# Shaping a nanobody against a TGS domain-containing protein

The target is a TGS domain-containing protein from Anaerolineae: MRFLEVHLTLHGILRDYLPRPAKGKTTLTLPEGATIEDVCEQLKIKQTVSAAVGGVQVENNHVLQDGDEVQMFRMIGGG

The starting nanobody, numbered sequentially along its chain: DVQLQASGGGSVQAGGSLRLSCVASQNISKFNPLGWYRQVPGSQRERVALIRDTETDYAGSVEGRFTISRDNAKNSIYLQMNNLKPEDSAVYYCRAFSYLSYWGQGTQVTVSS

Predicted structure:
């Protein structure tokens, strides 16, 4: 398959990028080779985010795999 | 909300053909992509075919045998299944994506050897 699906959960203020009925959760389709940055671009999220895949924090250039469980948080200062 | 009604399943001998249809309660032009999935008892649903704009994508096991299409005027999505094999036996589900995704009711396909 040339497209992959990711299961995205947006937390906190980031939930505002989705319609209210989504409750911060959506399934996205992306081209093979897509990254966390590509998810942000598709949802028009311009602020810096912190992301986790399968519960493990990843950098925004992390390449996604089909079926990945992705969580995003607003970037809050150092930690 | 969106309702999707899948139909066209049935029993067929190996080598035969079936055409699945899925009718949406809303204008399907607002969804991208649209897809067909299938599930064998005891397994997770697997993606069979997607159509995004004009670009199609297929699982390797069905490529060259199955064709997904859409008809916006009829609010319908189709799956033409040719040269069916026993391993294609499954419940088939249509799916439509926007910011939410919606599933149709399943339609059973049974392919006898």
């Amino acid at each position: 398959m040339r497209f992959l699906e990711v299961h995205l959960t947006l937390h906190g203020i980031l939930r505002d990028y989705l319609p209210r009925p989504a409750k911060g959760k959506t399934t996205l389709t992306l081209p093979e080779g897509a990254t966390i940055e590509d998810v942000c671009e598709q949802l028009k999220i311009k602020q810096t985010v912190s992301a986790a895949v399968g519960g493990v924090q990843v950098e925004n250039n992390h390449v996604l795999q089909d079926g990945d469980e992705v969580q995003m948080f607003r970037m809050i200062g150092g930690g | 909300d969106v309702q999707l009604q899948a139909s066209g399943g049935g029993s067929v001998q190996a080598g035969g053909s079936l055409r699945l249809s899925c009718v949406a309660s809303q204008n399907i032009s607002k969804f991208n992509p649209l897809g067909w999935y299938r599930q064998v008892p005891g397994s997770q649903r697997e993606r069979v075919a997607l159509i995004r704009d004009t670009e199609t994508d297929y699982a390797g096991s069905v490529e060259g045998r199955f064709t997904i299409s859409r008809d916006n005027a009829k609010n319908s999505i189709y799956l033409q299944m040719n040269n069916l094999k026993p391993e294609d036996s499954a419940v088939y589900y249509c799916r439509a994506f926007s910011y939410l995704s919606y599933w149709g009711q399943g339609t059973q396909v049974t392919v006898s050897s």

All structures and outcomes here are computed predictions, unconfirmed by experiment.

## The CDR2 and CDR3 contacts

Problem 1. The binder changes arginine 52 to glycine, arginine 95 to asparagine and tyrosine 99 to leucine. On the target, Arg52 touches Phe3 and hydrogen-bonds to Thr29, Arg95 forms a salt bridge with Glu5, and Tyr99 meets Pro19 and Thr26. Is this a stronger or weaker binder than the starting design, our baseline?

Solution. A weaker one, by prediction, so the baseline stands. No reliable complex emerges, perhaps because both arginines' polar contacts are removed together.

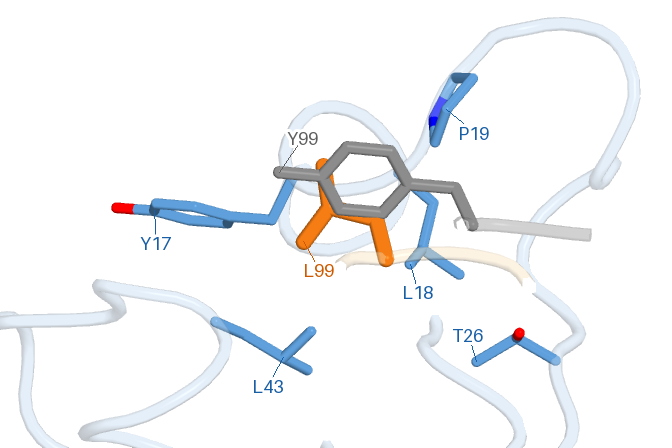
Tyrosine 99 to leucine near target Leu18, Pro19 and Thr26, with the old side chain gray, the new one orange and target residues blue. Here and below, any dashes link polar atoms that lie close in one sampled model; a bond that most other predictions lack is treated as absent in the text.

Problem 2. In CDR2, glutamate 55 to aspartate accompanies threonine 56 to aspartate. Glu55 touches target Phe3, and the Thr56 backbone hydrogen-bonds to target Arg2. Is this a gain or a loss for binding?

Solution. A predicted loss, and the baseline stays. The binder's placement becomes uncertain; crowding short acidic side chains beside its own Asp57 may be unfavorable.

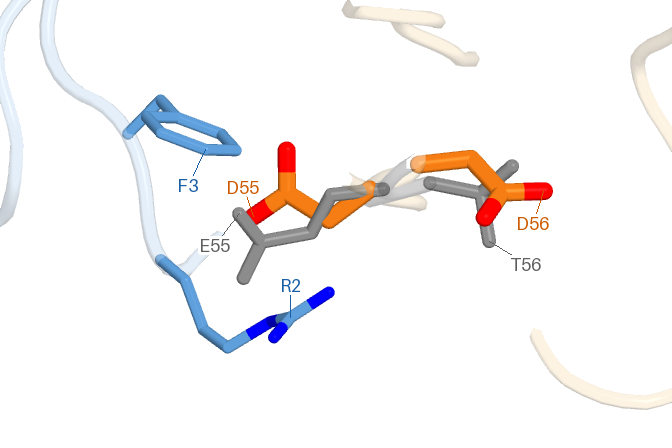
Glutamate 55 to aspartate and threonine 56 to aspartate, overlaid on the baseline pose near target Arg2 and Phe3.

Problem 3. Suppose arginine 52 to tyrosine and arginine 95 to methionine are introduced, replacing the partners of target Phe3, Thr29 and Glu5. What happens to binding?

Solution. It is predicted to weaken, and neither substitution is kept. There is no dependable pose to inspect, though methionine cannot preserve the salt bridge.

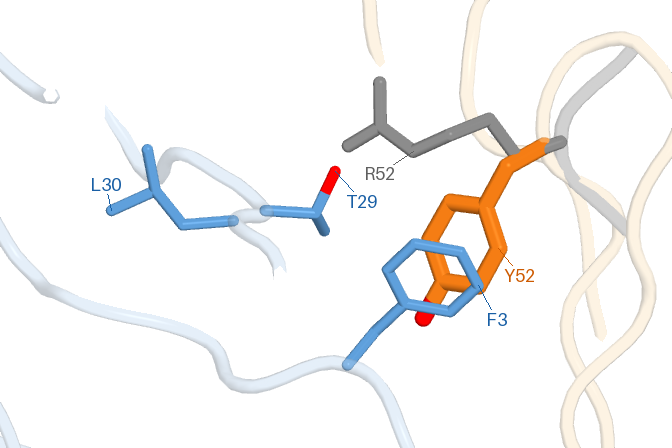
Arginine 52 to tyrosine, overlaid on the baseline pose near target Phe3, Thr29 and Leu30.

Problem 4. CDR3 takes tyrosine 99 to phenylalanine and serine 101 to proline. Tyr99 rests against target Pro19, while Ser101 has no lasting contact. Does the variant hold the target more tightly?

Solution. Yes, in the model, and it becomes the baseline. Phe99 keeps the backbone hydrogen bond to target Thr26 and touches Leu18 and Leu43 as well as Pro19. A ring without a hydroxyl plausibly suits this nonpolar patch. Pro101 makes no steady contact but could contribute by stiffening the loop.

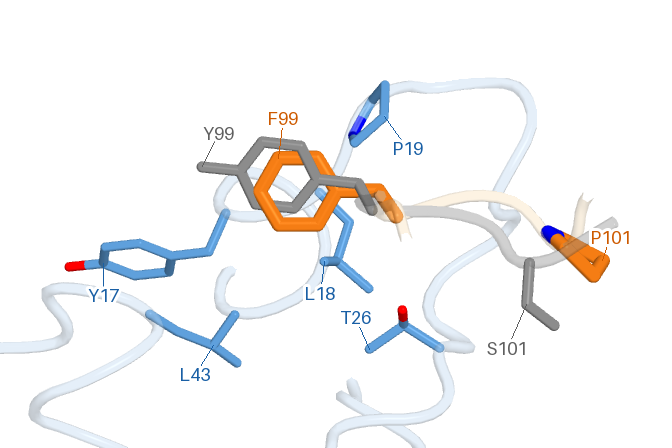
Tyrosine 99 to phenylalanine and serine 101 to proline, with target Leu18, Pro19 and Leu43.

## Around the target's Phe3 and Thr29

Problem 5. This step makes arginine 52 to tryptophan and leucine 100 to isoleucine. Arg52 now touches only target Phe3, and Leu100 lies against target Pro21 and Ala22. How does complex formation respond?

Solution. It is predicted to be strongly disfavored, so the baseline holds. Without a trustworthy pose, contacts cannot explain why.

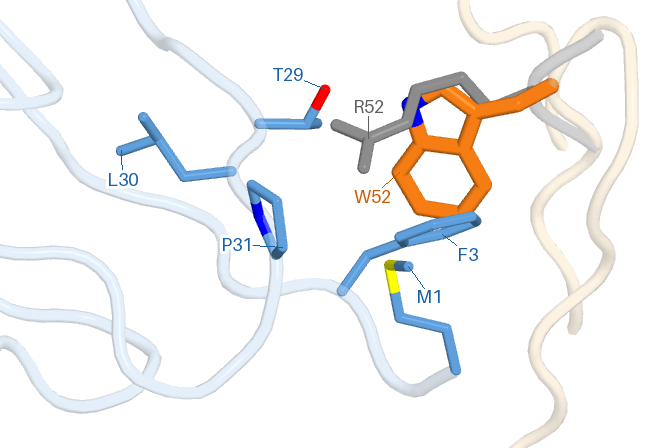
Arginine 52 to tryptophan, overlaid on the baseline pose near target Phe3, Thr29 and Pro31.

Problem 6. Consider leucine 50 to phenylalanine, arginine 52 to tryptophan and phenylalanine 97 to glutamate. Leu50 and Arg52 touch target Phe3; Phe97 touches target Glu5 and Thr29. Which binds more strongly, variant or baseline?

Solution. The baseline is predicted stronger and stays. Both new rings reach target Phe3 and Thr29, and Glu97 hydrogen-bonds to Thr29 and Gln42. However, binder Arg47 loses its salt bridge to Glu5 and binder Asp57 its hydrogen bond to the Phe3 backbone, which may outweigh the gains.

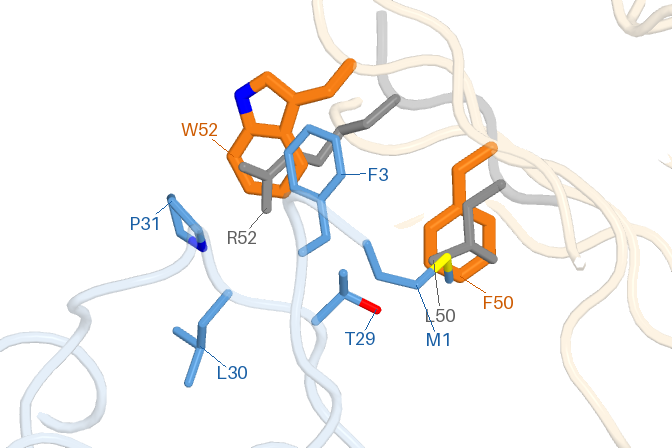
Arginine 52 to tryptophan and leucine 50 to phenylalanine, with target Phe3, Thr29 and Pro31.

Problem 7. The same baseline receives arginine 52 to tryptophan, phenylalanine 97 to glutamate and leucine 100 to isoleucine. The old residues touch target Phe3, Glu5, Thr29, Pro21 and Ala22. Is the result a stronger binder or a weaker one?

Solution. A stronger one, as computed, and all three carry forward. On the target, Trp52 spreads across Phe3, Thr29, Leu30, Pro31 and Gln42, while Ile100 meets Pro19. Glu97 hydrogen-bonds to Gln42 and to Thr29's side chain and backbone, although binder Arg95 loses its salt bridge. Only Glu97 separates this variant from step 5, so it makes the difference in this setting, probably by anchoring CDR3 with bonds that phenylalanine cannot form.

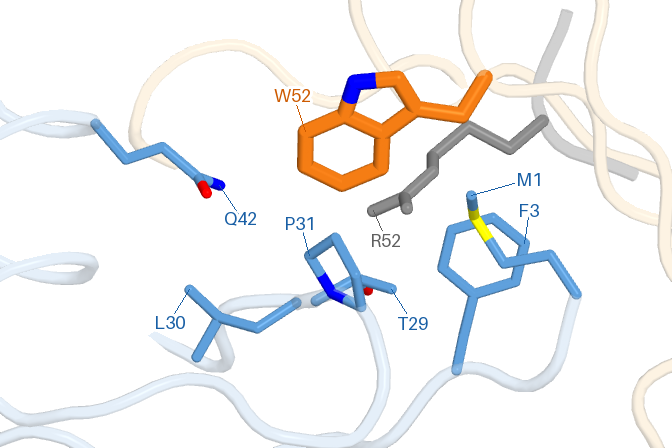
Arginine 52 to tryptophan, with target Phe3, Thr29, Leu30, Pro31 and Gln42.

Problem 8. CDR2 takes leucine 50 to phenylalanine and aspartate 57 to proline. Leu50 touches target Phe3, and Asp57 lies along target Met1, Arg2 and Phe3. Does binding gain or lose?

Solution. It gains in the prediction, giving a new baseline. Phe50 touches target Phe3 and Thr29, Pro57 touches just Phe3, and binder Arg95 adds a hydrogen bond to the Thr27 backbone. Nonpolar rings around Phe3 likely help. Phe50 also appeared in step 6, so its value may depend on its neighbors.

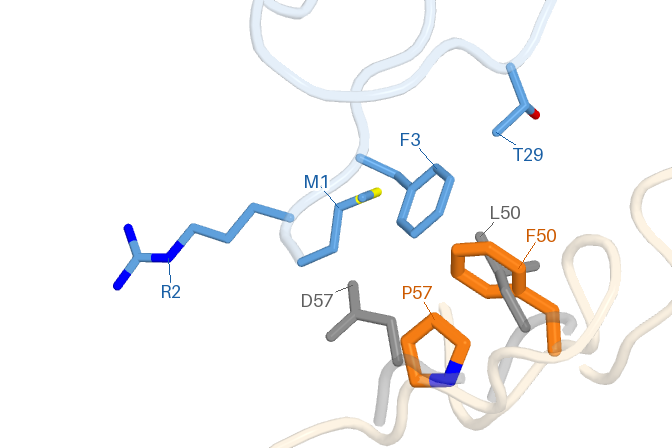
Aspartate 57 to proline and leucine 50 to phenylalanine, with target Met1, Arg2, Phe3 and Thr29.

## The interface's edges and supporting residues

Problem 9. Suppose we make glutamate 55 to leucine and phenylalanine 99 to alanine. Glu55 touches target Met1, and Phe99 rests on target Leu43 and Lys44. What becomes of binding?

Solution. It is expected to weaken, so the baseline remains. Leu55 still touches Met1 and Ala99 keeps the backbone bond to target Thr26, but the ring's packing disappears, as do the bonds from binder Arg95 to Thr27 and Glu97 to Gln42. Alanine is probably too small to seat the loop.

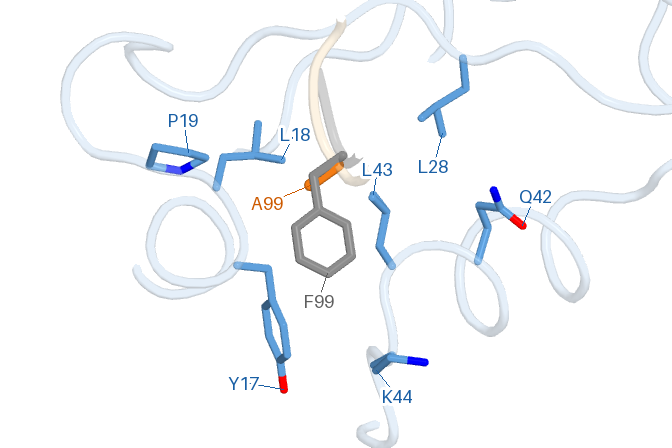
Phenylalanine 99 to alanine, with target Leu18, Pro19, Leu43 and Lys44.

Problem 10. Leucine 34 to methionine in CDR1 comes with serine 98 to aspartate in CDR3. Neither old residue touches the target consistently. Does the grip tighten?

Solution. The model says yes, and both join the baseline. Neither new residue makes a steady contact either, so the contacts leave this gain unexplained.

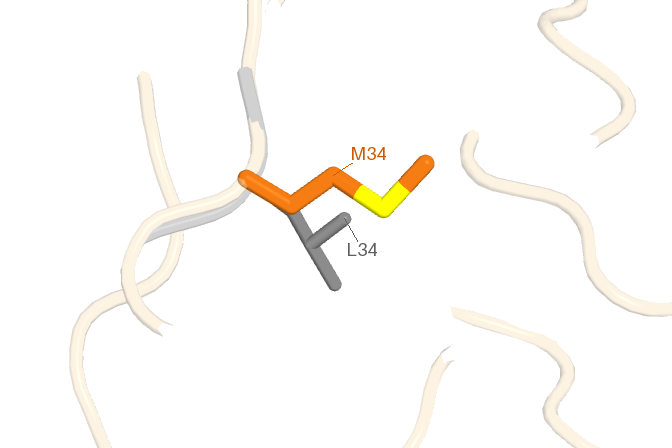
Leucine 34 to methionine, with no target residue near enough to show.

Problem 11. This step combines proline 33 to phenylalanine, proline 57 to isoleucine and isoleucine 100 to lysine. The old residues touch target Thr29, Phe3 and Pro19, respectively. How is complex formation affected?

Solution. It is predicted to be strongly disfavored, and all three are dropped. No convincing pose forms. Losing both prolines may loosen the loops, and lysine puts charge at a nonpolar contact.

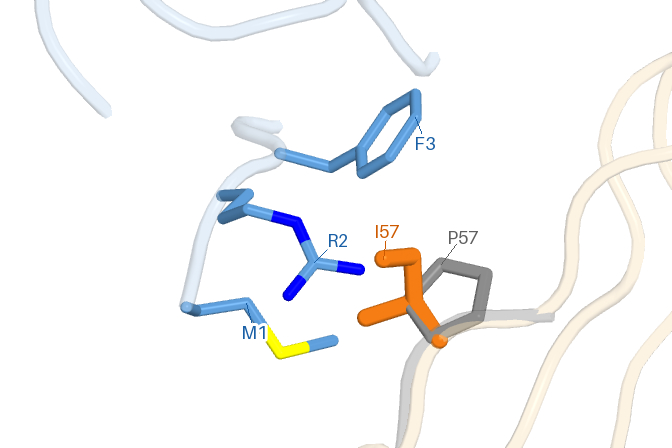
Proline 57 to isoleucine, overlaid on the baseline pose near target Met1, Arg2 and Phe3.

## Along the target's strands

Problem 12. Take proline 33 to leucine with arginine 95 to serine. Pro33 touches target Thr29, while Arg95 hydrogen-bonds to Thr29 and the Thr27 backbone. Which ranks higher for binding, variant or baseline?

Solution. The baseline, by a wide predicted margin, so it stays. The variant's pose is unresolved. Serine is probably too short to make arginine's bonds, though Leu33 may share the blame.

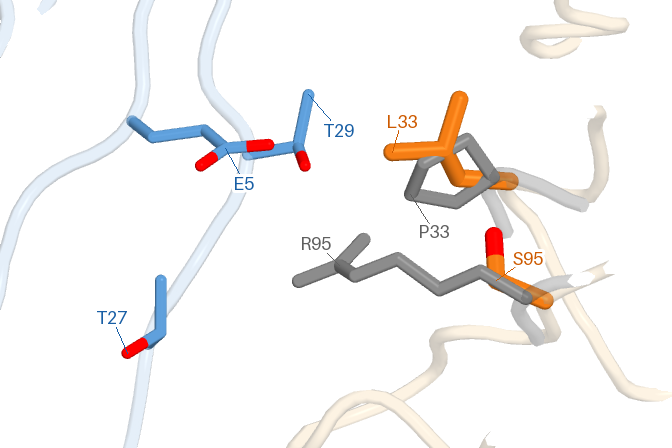
Proline 33 to leucine and arginine 95 to serine, overlaid on the baseline pose near target Glu5, Thr27 and Thr29.

Problem 13. CDR2 receives phenylalanine 50 to tyrosine and proline 57 to aspartate. Phe50 touches target Met1, Phe3 and Thr29, and Pro57 touches Phe3. Is this binder stronger or weaker?

Solution. Much weaker, by prediction, leaving the baseline unchanged. Tyr50 hydrogen-bonds to target Glu5 and Asp57 to the Phe3 backbone, but binder Glu97 loses its bond to Gln42. The new bonds may not repay the cost of burying polar groups beside Phe3.

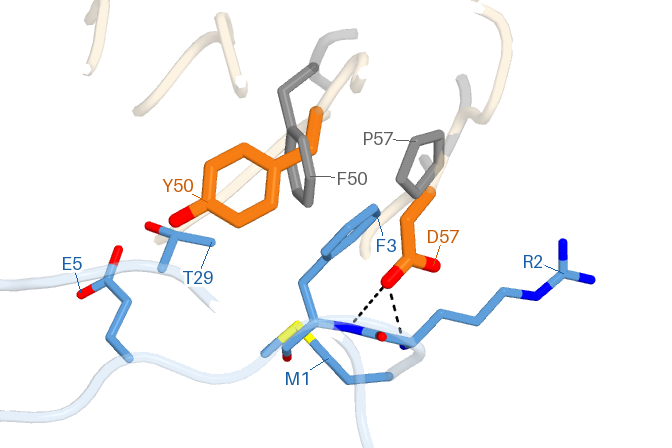
Phenylalanine 50 to tyrosine and proline 57 to aspartate, with target Met1, Phe3, Glu5 and Thr29.

Problem 14. CDR3 takes glutamate 97 to leucine, phenylalanine 99 to tryptophan and isoleucine 100 to valine. On the target, Glu97 bonds to Thr29 and Gln42, Phe99 touches Leu18, Leu43 and Lys44, and Ile100 touches Pro19. Is that a gain or a loss?

Solution. A large predicted loss, and nothing is kept. Leu97 touches only target Thr27, Trp99 shifts to Pro19, and Val100 merely grazes Lys25. Binder Arg95 trades its threonine bonds for the Glu5 salt bridge. The loop seems to slip without its polar anchor, despite a new backbone bond from Trp99 to Thr27.

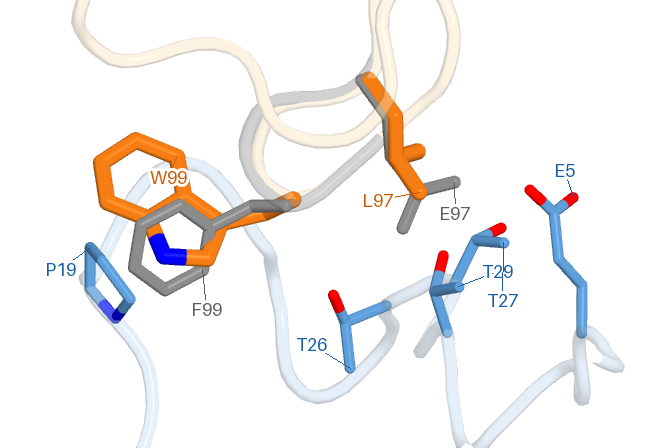
Phenylalanine 99 to tryptophan and glutamate 97 to leucine, with the old binder overlaid on the new pose near target Pro19, Thr26, Thr27 and Thr29.

Problem 15. Suppose glutamate 97 to phenylalanine and phenylalanine 99 to tyrosine restore the starting residues at the contacts with target Thr29, Gln42 and Leu43. What happens to binding?

Solution. It is predicted to weaken sharply, with no reliable pose, and the baseline stands. This fits the Trp52 design's apparent dependence on Glu97, though Tyr99 may also matter.

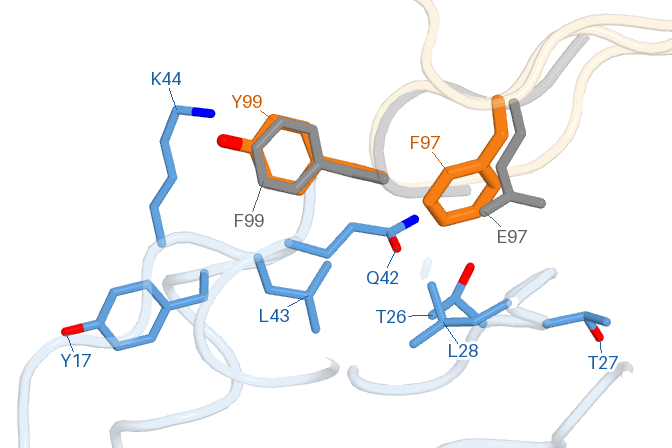
Phenylalanine 99 to tyrosine and glutamate 97 to phenylalanine, with target Thr26, Leu28, Gln42 and Leu43.

Problem 16. Proline 57 to phenylalanine comes with glutamate 97 to tryptophan. Pro57 touches target Phe3, and Glu97 bonds to target Thr29 and Gln42. Is the target held more tightly?

Solution. No, the modelled grip loosens greatly, and both are discarded. The complex is too uncertain to read, but tryptophan presumably cannot replace glutamate as a hydrogen-bond acceptor.

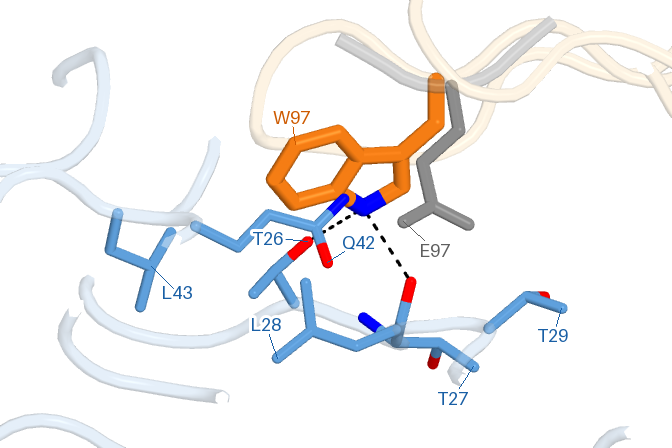
Glutamate 97 to tryptophan, with target Leu28, Thr29 and Gln42.

Problem 17. Proline 33 to leucine is paired with tryptophan 52 to histidine. Pro33 touches target Thr29, and Trp52 covers target Phe3, Thr29, Leu30 and Pro31. What follows for complex formation?

Solution. It is predicted to be strongly disfavored, so the baseline is retained. Leu33 adds a contact with target Phe3, but His52 reaches only Phe3 and Pro31. Binder Phe50 loses Thr29, and Glu97 its bond to Gln42. The smaller ring probably leaves this surface underfilled, although Leu33 could also disturb it.

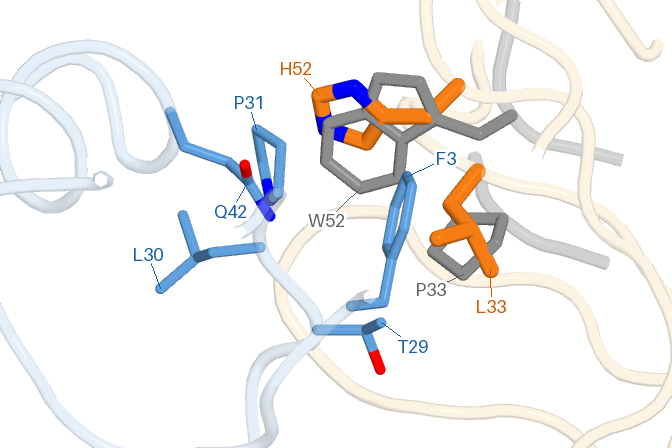
Tryptophan 52 to histidine and proline 33 to leucine, with target Phe3, Thr29, Leu30 and Pro31.

## What this target wants

The best design comes from step 10, with a confidently modelled interface and far better predicted binding than the start: DVQLQASGGGSVQAGGSLRLSCVASQNISKFNPMGWYRQVPGSQRERVAFIWDTETPYAGSVEGRFTISRDNAKNSIYLQMNNLKPEDSAVYYCRAEDFIPYWGQGTQVTVSS

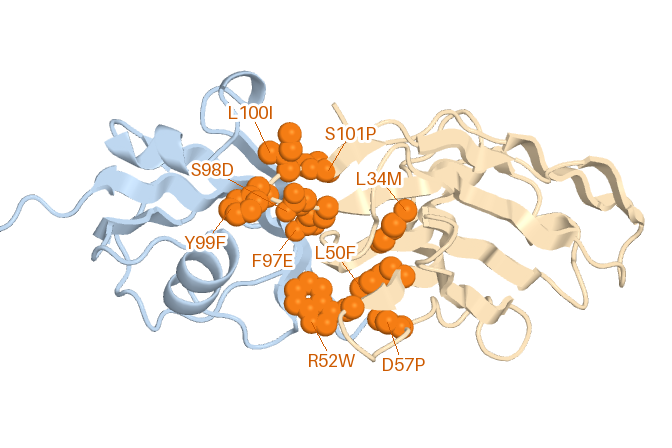
The whole complex, with the target pale blue, the binder pale orange and side chains that differ from the start as orange spheres.

The predictions favor nonpolar rings around target Phe3: binder Phe50, Pro57 and a broad Trp52 extending to Pro31. At target Thr29 they favor hydrogen bonding from binder Glu97, which also reaches Gln42, and Arg95, which also reaches the Thr27 backbone, with Pro33 alongside. Binder Phe99 suits the patch at target Leu18, Leu43 and Lys44, and Ile100 covers Pro19. In the framework, Tyr37 hydrogen-bonds to target Glu5 and Arg47 pairs with Asp66.

The predictions discourage Trp52 without Glu97, polar groups at binder positions 50 and 57, shrinking or enlarging Phe99, and replacing Pro33 or Arg95. Most of these lessons come from combined substitutions, so they support the arrangement more firmly than any single residue.